# Fitting a nanobody to a Thermoproteaceae DNA-binding protein

The surface our nanobody covers on this DNA-binding protein from Thermoproteaceae takes in a short helix near the N-terminus, a loop containing prolines and cysteines, and several strands with aromatic and aliphatic side chains. Every structure and effect on binding here is a model's prediction, presumably a sensible guess, but never a measurement.

The target: MTLRYIAEGRLVGGRCTRCGGAFFPYSPICIHCGGEARPEEVPRSGVVLSYSVVHVSNGRFKTPYTVAIAKFGDFQLPGYVKEGPVDIGDEVVWEVGELEGDRWYYFRRLR

The starting nanobody: QVQLAESGGGLVQPGGSLRLSCSASGGIDDFMYVGWYRQAPGKQRELVASIYGPILDVTNYADSVKGRFTISRDNVEKRVYLEMNNLKPEDTAVYYCNAIRDMEGYWGQGTQVTVSS

Backbone model:
Amino acid sequence: MTLRYIAEGRLVGGRCTRCGGAFFPYSPICIHCGGEARPEEVPRSGVVLSYSVVHVSNGRFKTPYTVAIAKFGDFQLPGYVKEGPVDIGDEVVWEVGELEGDRWYYFRRLR
Amino acid sequence: QVQLAESGGGLVQPGGSLRLSCSASGGIDDFMYVGWYRQAPGKQRELVASIYGPILDVTNYADSVKGRFTISRDNVEKRVYLEMNNLKPEDTAVYYCNAIRDMEGYWGQGTQVTVSS
């Protein structure tokens, strides 16, 4: 079973009440300092910070495919890019839908 | 209740190699996030390497370990590994596994890595 939030079509990260740090995915324990974190919705749109084009895989995804790290507000997270390519600085949105037979999130370039 | 366990720490000479292992009761293969952290005496805990999954594995590394350390997930043995090569004295620390699944987060107890002549 995948995260309950993703099943509901949501991306939810954590915001630490001690250090103020943001992280993804949500955990009640901050990955930065171990303090208590509260859930916070990941903003819908973000900016690509880096990407990789994968040419060799174990056969799960048709190659080549693009994975990006993108920043949505204070949250940074990796994601598969549907209908690539992208470049650093491009705006993307996250969506939840079907990704290779699983309900999961991915990025799509914003128009 | 999930319990994380680290293993593979020890004493090694500079330039040597170690492989740390992180496991969870019930397996670690469906965790969305696994991170290796380290803490040296008198210093703050810092991220060393992380792997996101399980649908699409994506790895990240601290600049200080890029090219020397490799994080990986083994879905058959249900473990996450940190392979550490070309170890340096400054890599000496307690190494912790952190993992997130289904709105639950877990920290291990830590394993000591000592790099000394």

Residues are numbered sequentially along each chain, without an antibody numbering scheme. In each round, a script alters the nanobody and compares the result with the parent sequence, the best design so far.

Round 1. What happens to affinity when Y52→I and D102→I are introduced? Prediction: it falls sharply. In the parent, CDR2's Y52 rests against target F24 and P78 and hydrogen-bonds to the F24 backbone, while CDR3's D102 only grazes target T2, L3 and R4. Isoleucine offers neither a ring nor a polar side chain. The variant has no reliable pose, and either change could be responsible.

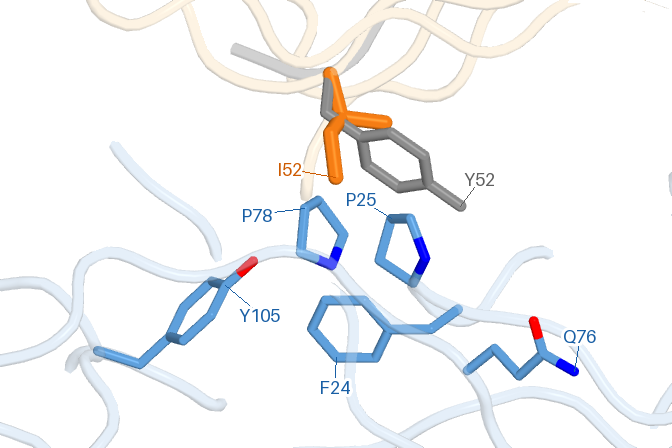
Y52→I overlaid on the parent's pose near target F24 and P78, with the old side chain gray, the new one orange and target residues blue. The close-ups each come from a single predicted structure, whose polar contacts are dashed; only those that persist from model to model count as bonds in the text.

Round 2. Is M32→D harmful or helpful to the complex? Prediction: harmful. M32, in CDR1, nestles among target I6, F24, P25 and W104. Aspartate gives up that packing and merely brushes target M1, T2 and P25. A short, charged side chain is probably a poor match for such a greasy patch.

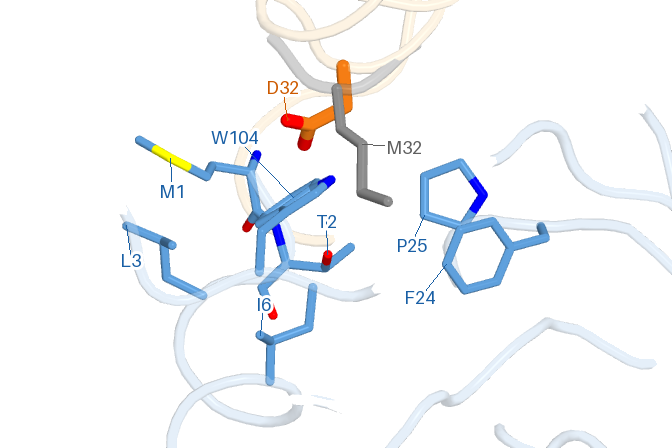
M32→D with target I6, F24, P25 and W104.

Round 3. Should D102→Y be considered a gain-of-binding variant? Prediction: no, it loses binding. Where aspartate hardly meets the target, tyrosine lies against target M1, T2 and L3 and hydrogen-bonds to the M1 backbone. Elsewhere, the nanobody's framework Y37 stops packing against target I31. That loss may matter, but the contacts alone don't explain the decline.

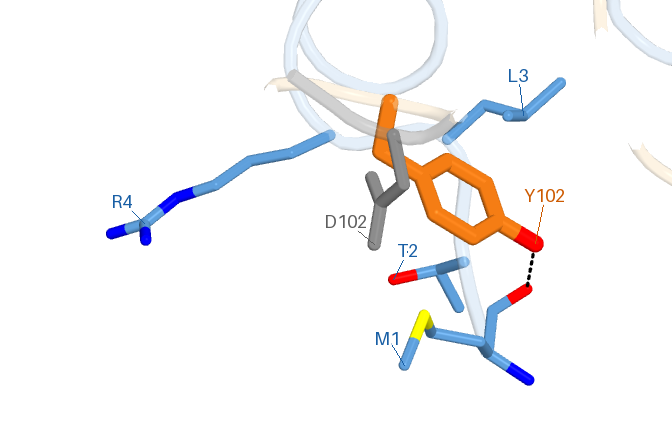
D102→Y with target M1, T2, L3 and R4.

Round 4. How does affinity respond to I100→Y with G105→R? Prediction: it drops steeply. Both sit in CDR3, where I100 leans on target P25 and S27, and G105 skims target S27, P28 and I29. The larger side chains could crowd this target loop, though with no dependable pose for the variant, that remains a guess.

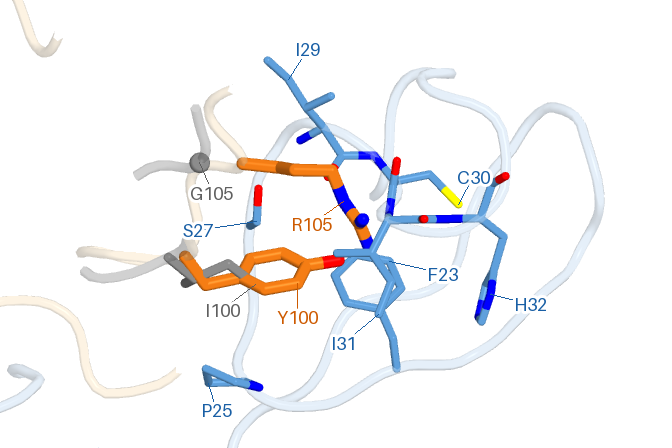
I100→Y and G105→R overlaid on the parent's pose, near target P25, S27 and I29.

Round 5. Do Y33→K and G105→D harm or help the complex? Prediction: they are very harmful. The pair puts charges where CDR1's Y33 meets target I31 and where G105 passes the same target loop. No convincing pose emerges. Losing the ring against I31, or losing glycine's compactness and flexibility, could each account for it.

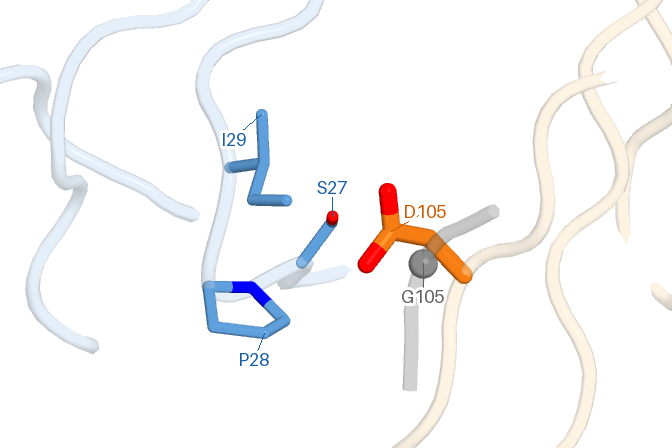
G105→D with target S27, P28 and I29.

Round 6. Is V58→Y with R101→D a gain-of-binding variant? Prediction: yes, it gains binding. In CDR2, V58 touches target V67 and P78, whereas tyrosine reaches I69 and P78, plausibly a good fit for these nonpolar strand residues. In CDR3, R101 has no consistent partner, and aspartate only grazes target T2, L3, P25 and Y26. The nanobody's I55 and L56 also gain packing, although its hold on target I31 loosens. Credit can't be divided, and both changes enter the parent sequence.

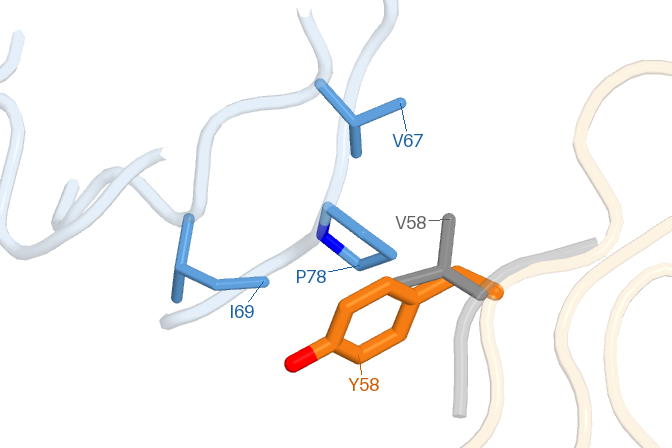
V58→Y with target V67, I69 and P78.

Round 7. What do I55→S and I100→F do to affinity? Prediction: it falls a long way. CDR2's I55 sits against target R60, L99, D102 and W104, and serine has much less surface to offer them. Phenylalanine, meanwhile, puts a ring where isoleucine meets target P25 and S27. The model cannot place this variant with confidence, so neither explanation is established.

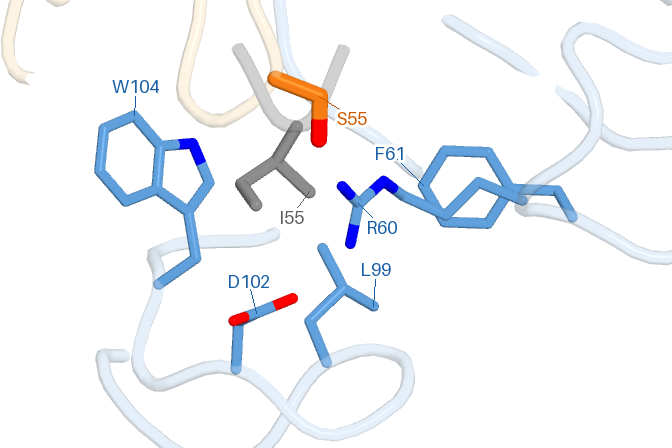
I55→S overlaid on the parent's pose, near target R60, L99, D102 and W104.

Round 8. Are Y58→R and D101→I harmful or helpful? Prediction: strongly harmful. Arginine brings a charge to the nonpolar spot where Y58 meets target I69 and P78, while isoleucine replaces an aspartate that scarcely touches the target. The arginine is the more obvious suspect, but the changes come together and yield no trustworthy pose.

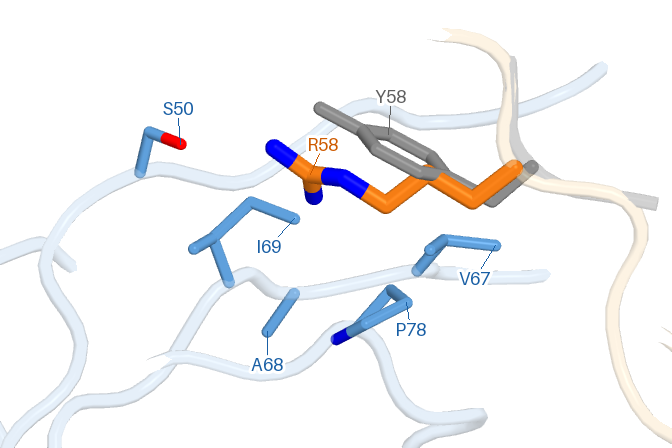
Y58→R overlaid on the parent's pose, near target V67, I69 and P78.

Round 9. Does L56→F with D101→W count as a gain-of-binding variant? Prediction: no, binding is about the same. Phenylalanine keeps this CDR2 leucine's contacts with target V67, P78 and G79 and adds F61 and Y80. W101, like the aspartate, makes only glancing contact. However, the nanobody's D102 loses its hydrogen bonds to the backbone of target Y5 and I6, so gains and losses may cancel. The parent sequence stays.

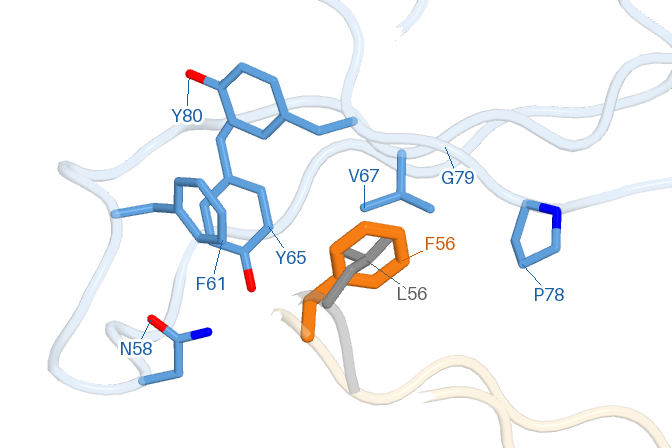
L56→F with target F61, V67, P78, G79 and Y80.

Round 10. What happens to affinity with D30→P and N98→R? Prediction: it falls sharply. In CDR1, D30 brushes target T2 and L3, while proline settles against M1. In CDR3, N98 grazes target I31, while arginine lies along I29 and hydrogen-bonds to its backbone. These added contacts don't explain the loss. Proline might strain CDR1, or arginine might be awkward to accommodate.

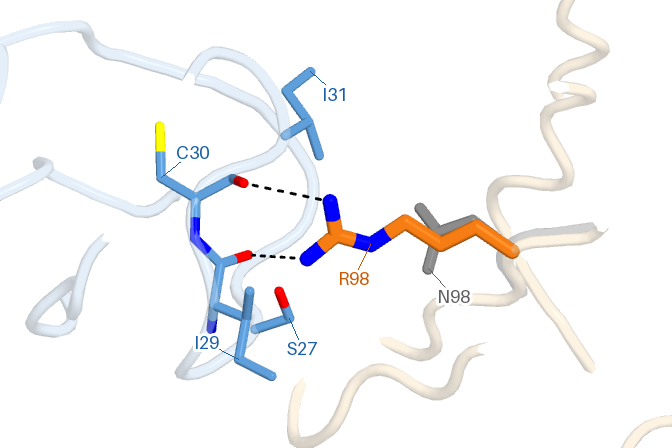
N98→R with target S27, I29, C30 and I31.

Round 11. Do I55→P and N98→T hurt or help the complex? Prediction: they help. Proline keeps isoleucine's contacts with target R60 and W104, trades L99 and D102 for F61, and forms a backbone hydrogen bond to target N58. T98, like asparagine, only just reaches target I31, but the nanobody's Y33 regains its packing there and Y37 its backbone hydrogen bond. Proline may steady CDR2, or threonine may help seat the target loop. Both are carried forward.

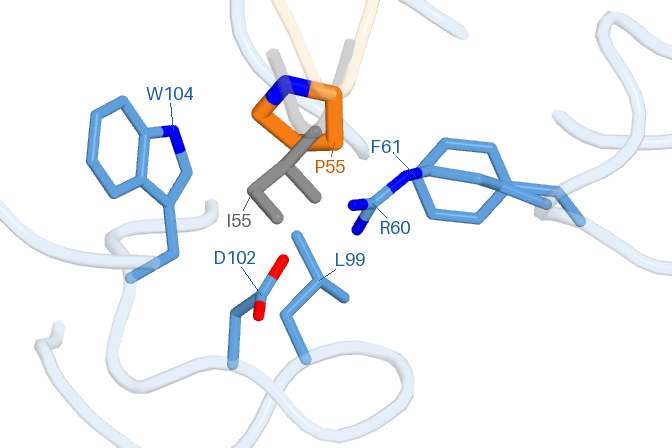
I55→P with target R60, F61 and W104.

Round 12. Should M32→Y be considered a gain-of-binding variant? Prediction: yes, it gains binding. Tyrosine retains methionine's packing against target P25 and W104 and exchanges F24 for L3. The gain comes even though the nanobody's Y52 loses its hydrogen bond to the target F24 backbone. Together with round 2, this suggests that the patch suits a large, mostly nonpolar side chain. Y32 joins the parent sequence.

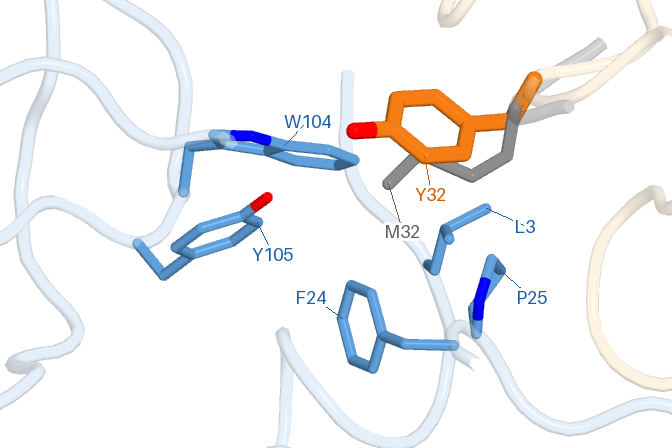
M32→Y with target L3, F24, P25, W104 and Y105.

Round 13. How does affinity respond to Y58→V and D101→R? Prediction: it rises. Valine now touches the same target residues as tyrosine, V67, I69 and P78. R101 brushes target L3 and Y26, where aspartate has no lasting contact, and the nanobody's Y32 picks up target M1. This undoes round 6, so the pair's value apparently depends on the changes made since, though the contacts don't show why. Both reversions are kept.

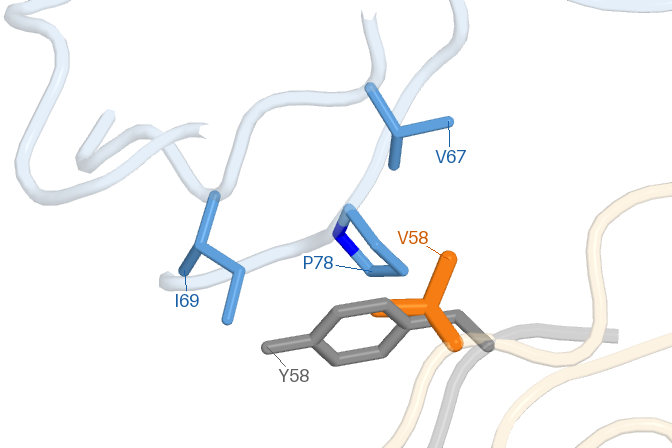
Y58→V with target V67, I69 and P78.

Round 14. Is Y33→H with G53→R harmful or helpful? Prediction: very harmful. Histidine barely reaches target I31, which tyrosine packs against. In CDR2, arginine presses on target M1 where glycine only grazes it, while the nanobody's Y32 loses M1 and L3 and its P54 loses M1. Weaker packing at I31 and displacement of the target's N-terminus are both plausible causes.

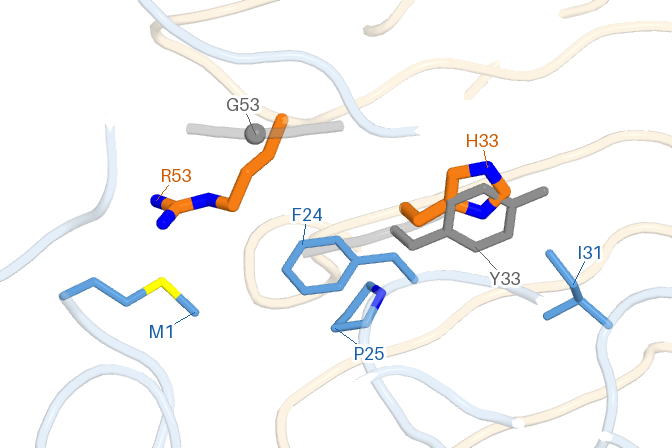
Y33→H and G53→R with target M1, F24, P25 and I31.

Round 15. Do G53→A and D102→P make a gain-of-binding variant? Prediction: no, much binding is lost. Alanine lacks even glycine's light touch on target M1. The nanobody's D102 now packs against target L3 and R4 and hydrogen-bonds to the R4 backbone; proline touches L3 and P25 but loses that bond. As in round 14, the nanobody's Y32 and P54 let go of target M1, hinting that glycine at 53 matters, although it is never changed alone.

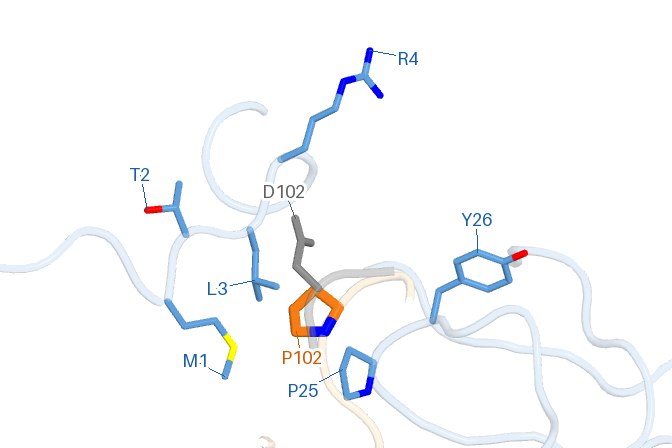
D102→P with target L3, R4 and P25.

Round 16. What happens to affinity when P55→I and L56→P are introduced? Prediction: it drops steeply. Isoleucine swaps proline's contact with target F61 for target D102 and adds a backbone hydrogen bond to target W104, which both pack against. P56 keeps leucine's contacts with target F61, V67 and Y80 but loses G79. These modest shifts hardly explain so large a drop. Moving the proline along by one position may distort CDR2.

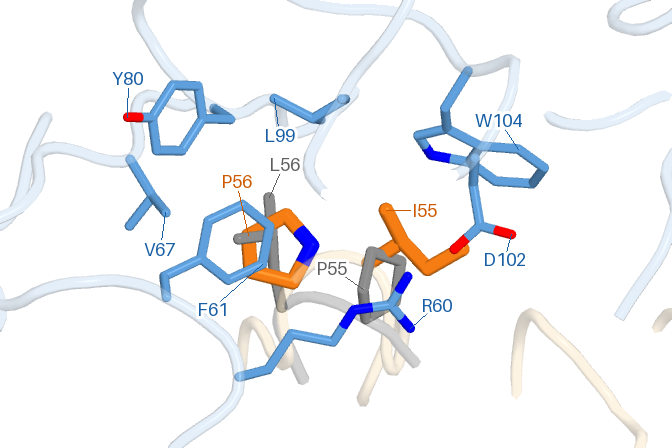
P55→I and L56→P with target F61, V67, Y80 and W104.

Round 17. Are V58→M and D102→W harmful or helpful? Prediction: strongly harmful. Methionine keeps target I69 but loses valine's contacts with V67 and P78. Tryptophan lies against target T2 and L3, giving up aspartate's packing and hydrogen bond at R4. The nanobody's Y32 and P54 again lose target M1. Either substitution could be costly, and the parent sequence is unchanged.

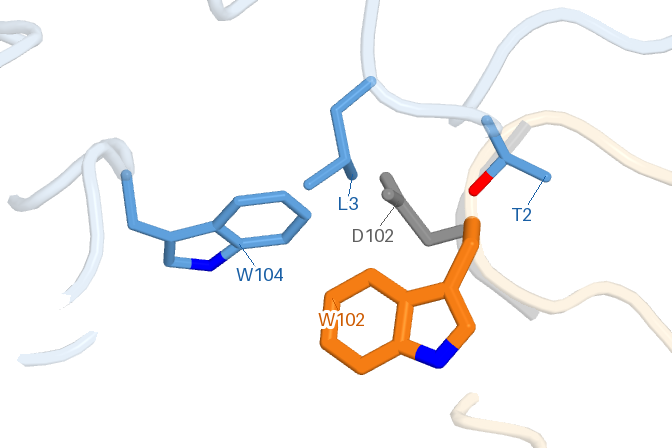
D102→W near target T2, L3 and W104, with the old binder overlaid on the new pose.

The best design overall comes from round 13: QVQLAESGGGLVQPGGSLRLSCSASGGIDDFYYVGWYRQAPGKQRELVASIYGPPLDVTNYADSVKGRFTISRDNVEKRVYLEMNNLKPEDTAVYYCTAIRDMEGYWGQGTQVTVSS

It differs from the start by M32→Y, I55→P and N98→T. It is predicted to bind far better, and its modelled interface is confident.

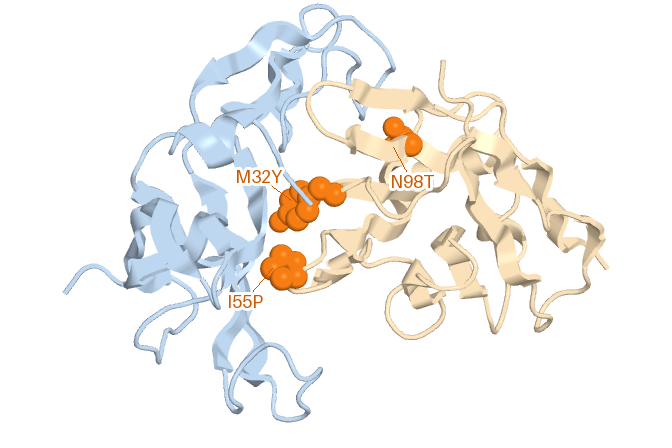
The final complex, with the target pale blue, the nanobody pale orange and side chains that differ from the start as orange spheres.

So what does this target want? The predictions favor a large, mostly nonpolar side chain at nanobody position 32, where tyrosine covers target M1, L3, P25 and W104 and, in the final model, hydrogen-bonds to target Y105. In CDR2, they favor nonpolar packing: Y52 on target P78, P55 against target F61 and W104, L56 against target F61, V67 and Y80, and V58 across target V67, I69 and P78. Phenylalanine at 56 and tyrosine at 58 appear workable in some backgrounds.

Around target I31, the favored design gathers the rings of Y33, Y37 and W107 alongside the smaller T98 and I100. Its D102 hydrogen-bonds to the target R4 backbone, and its M103 lies against target R4, Y5 and Y26.

The clearest things to avoid, each tested alone, are aspartate at nanobody position 32 and tyrosine at 102. Paired changes suggest more tentative cautions: replacing the glycines at 53 and 105, replacing Y33 or D102, putting an aromatic ring at 100, a charge at 58 or a proline at 56. Added contacts alone are a poor guide here, since several variants gain them and are still predicted to bind worse.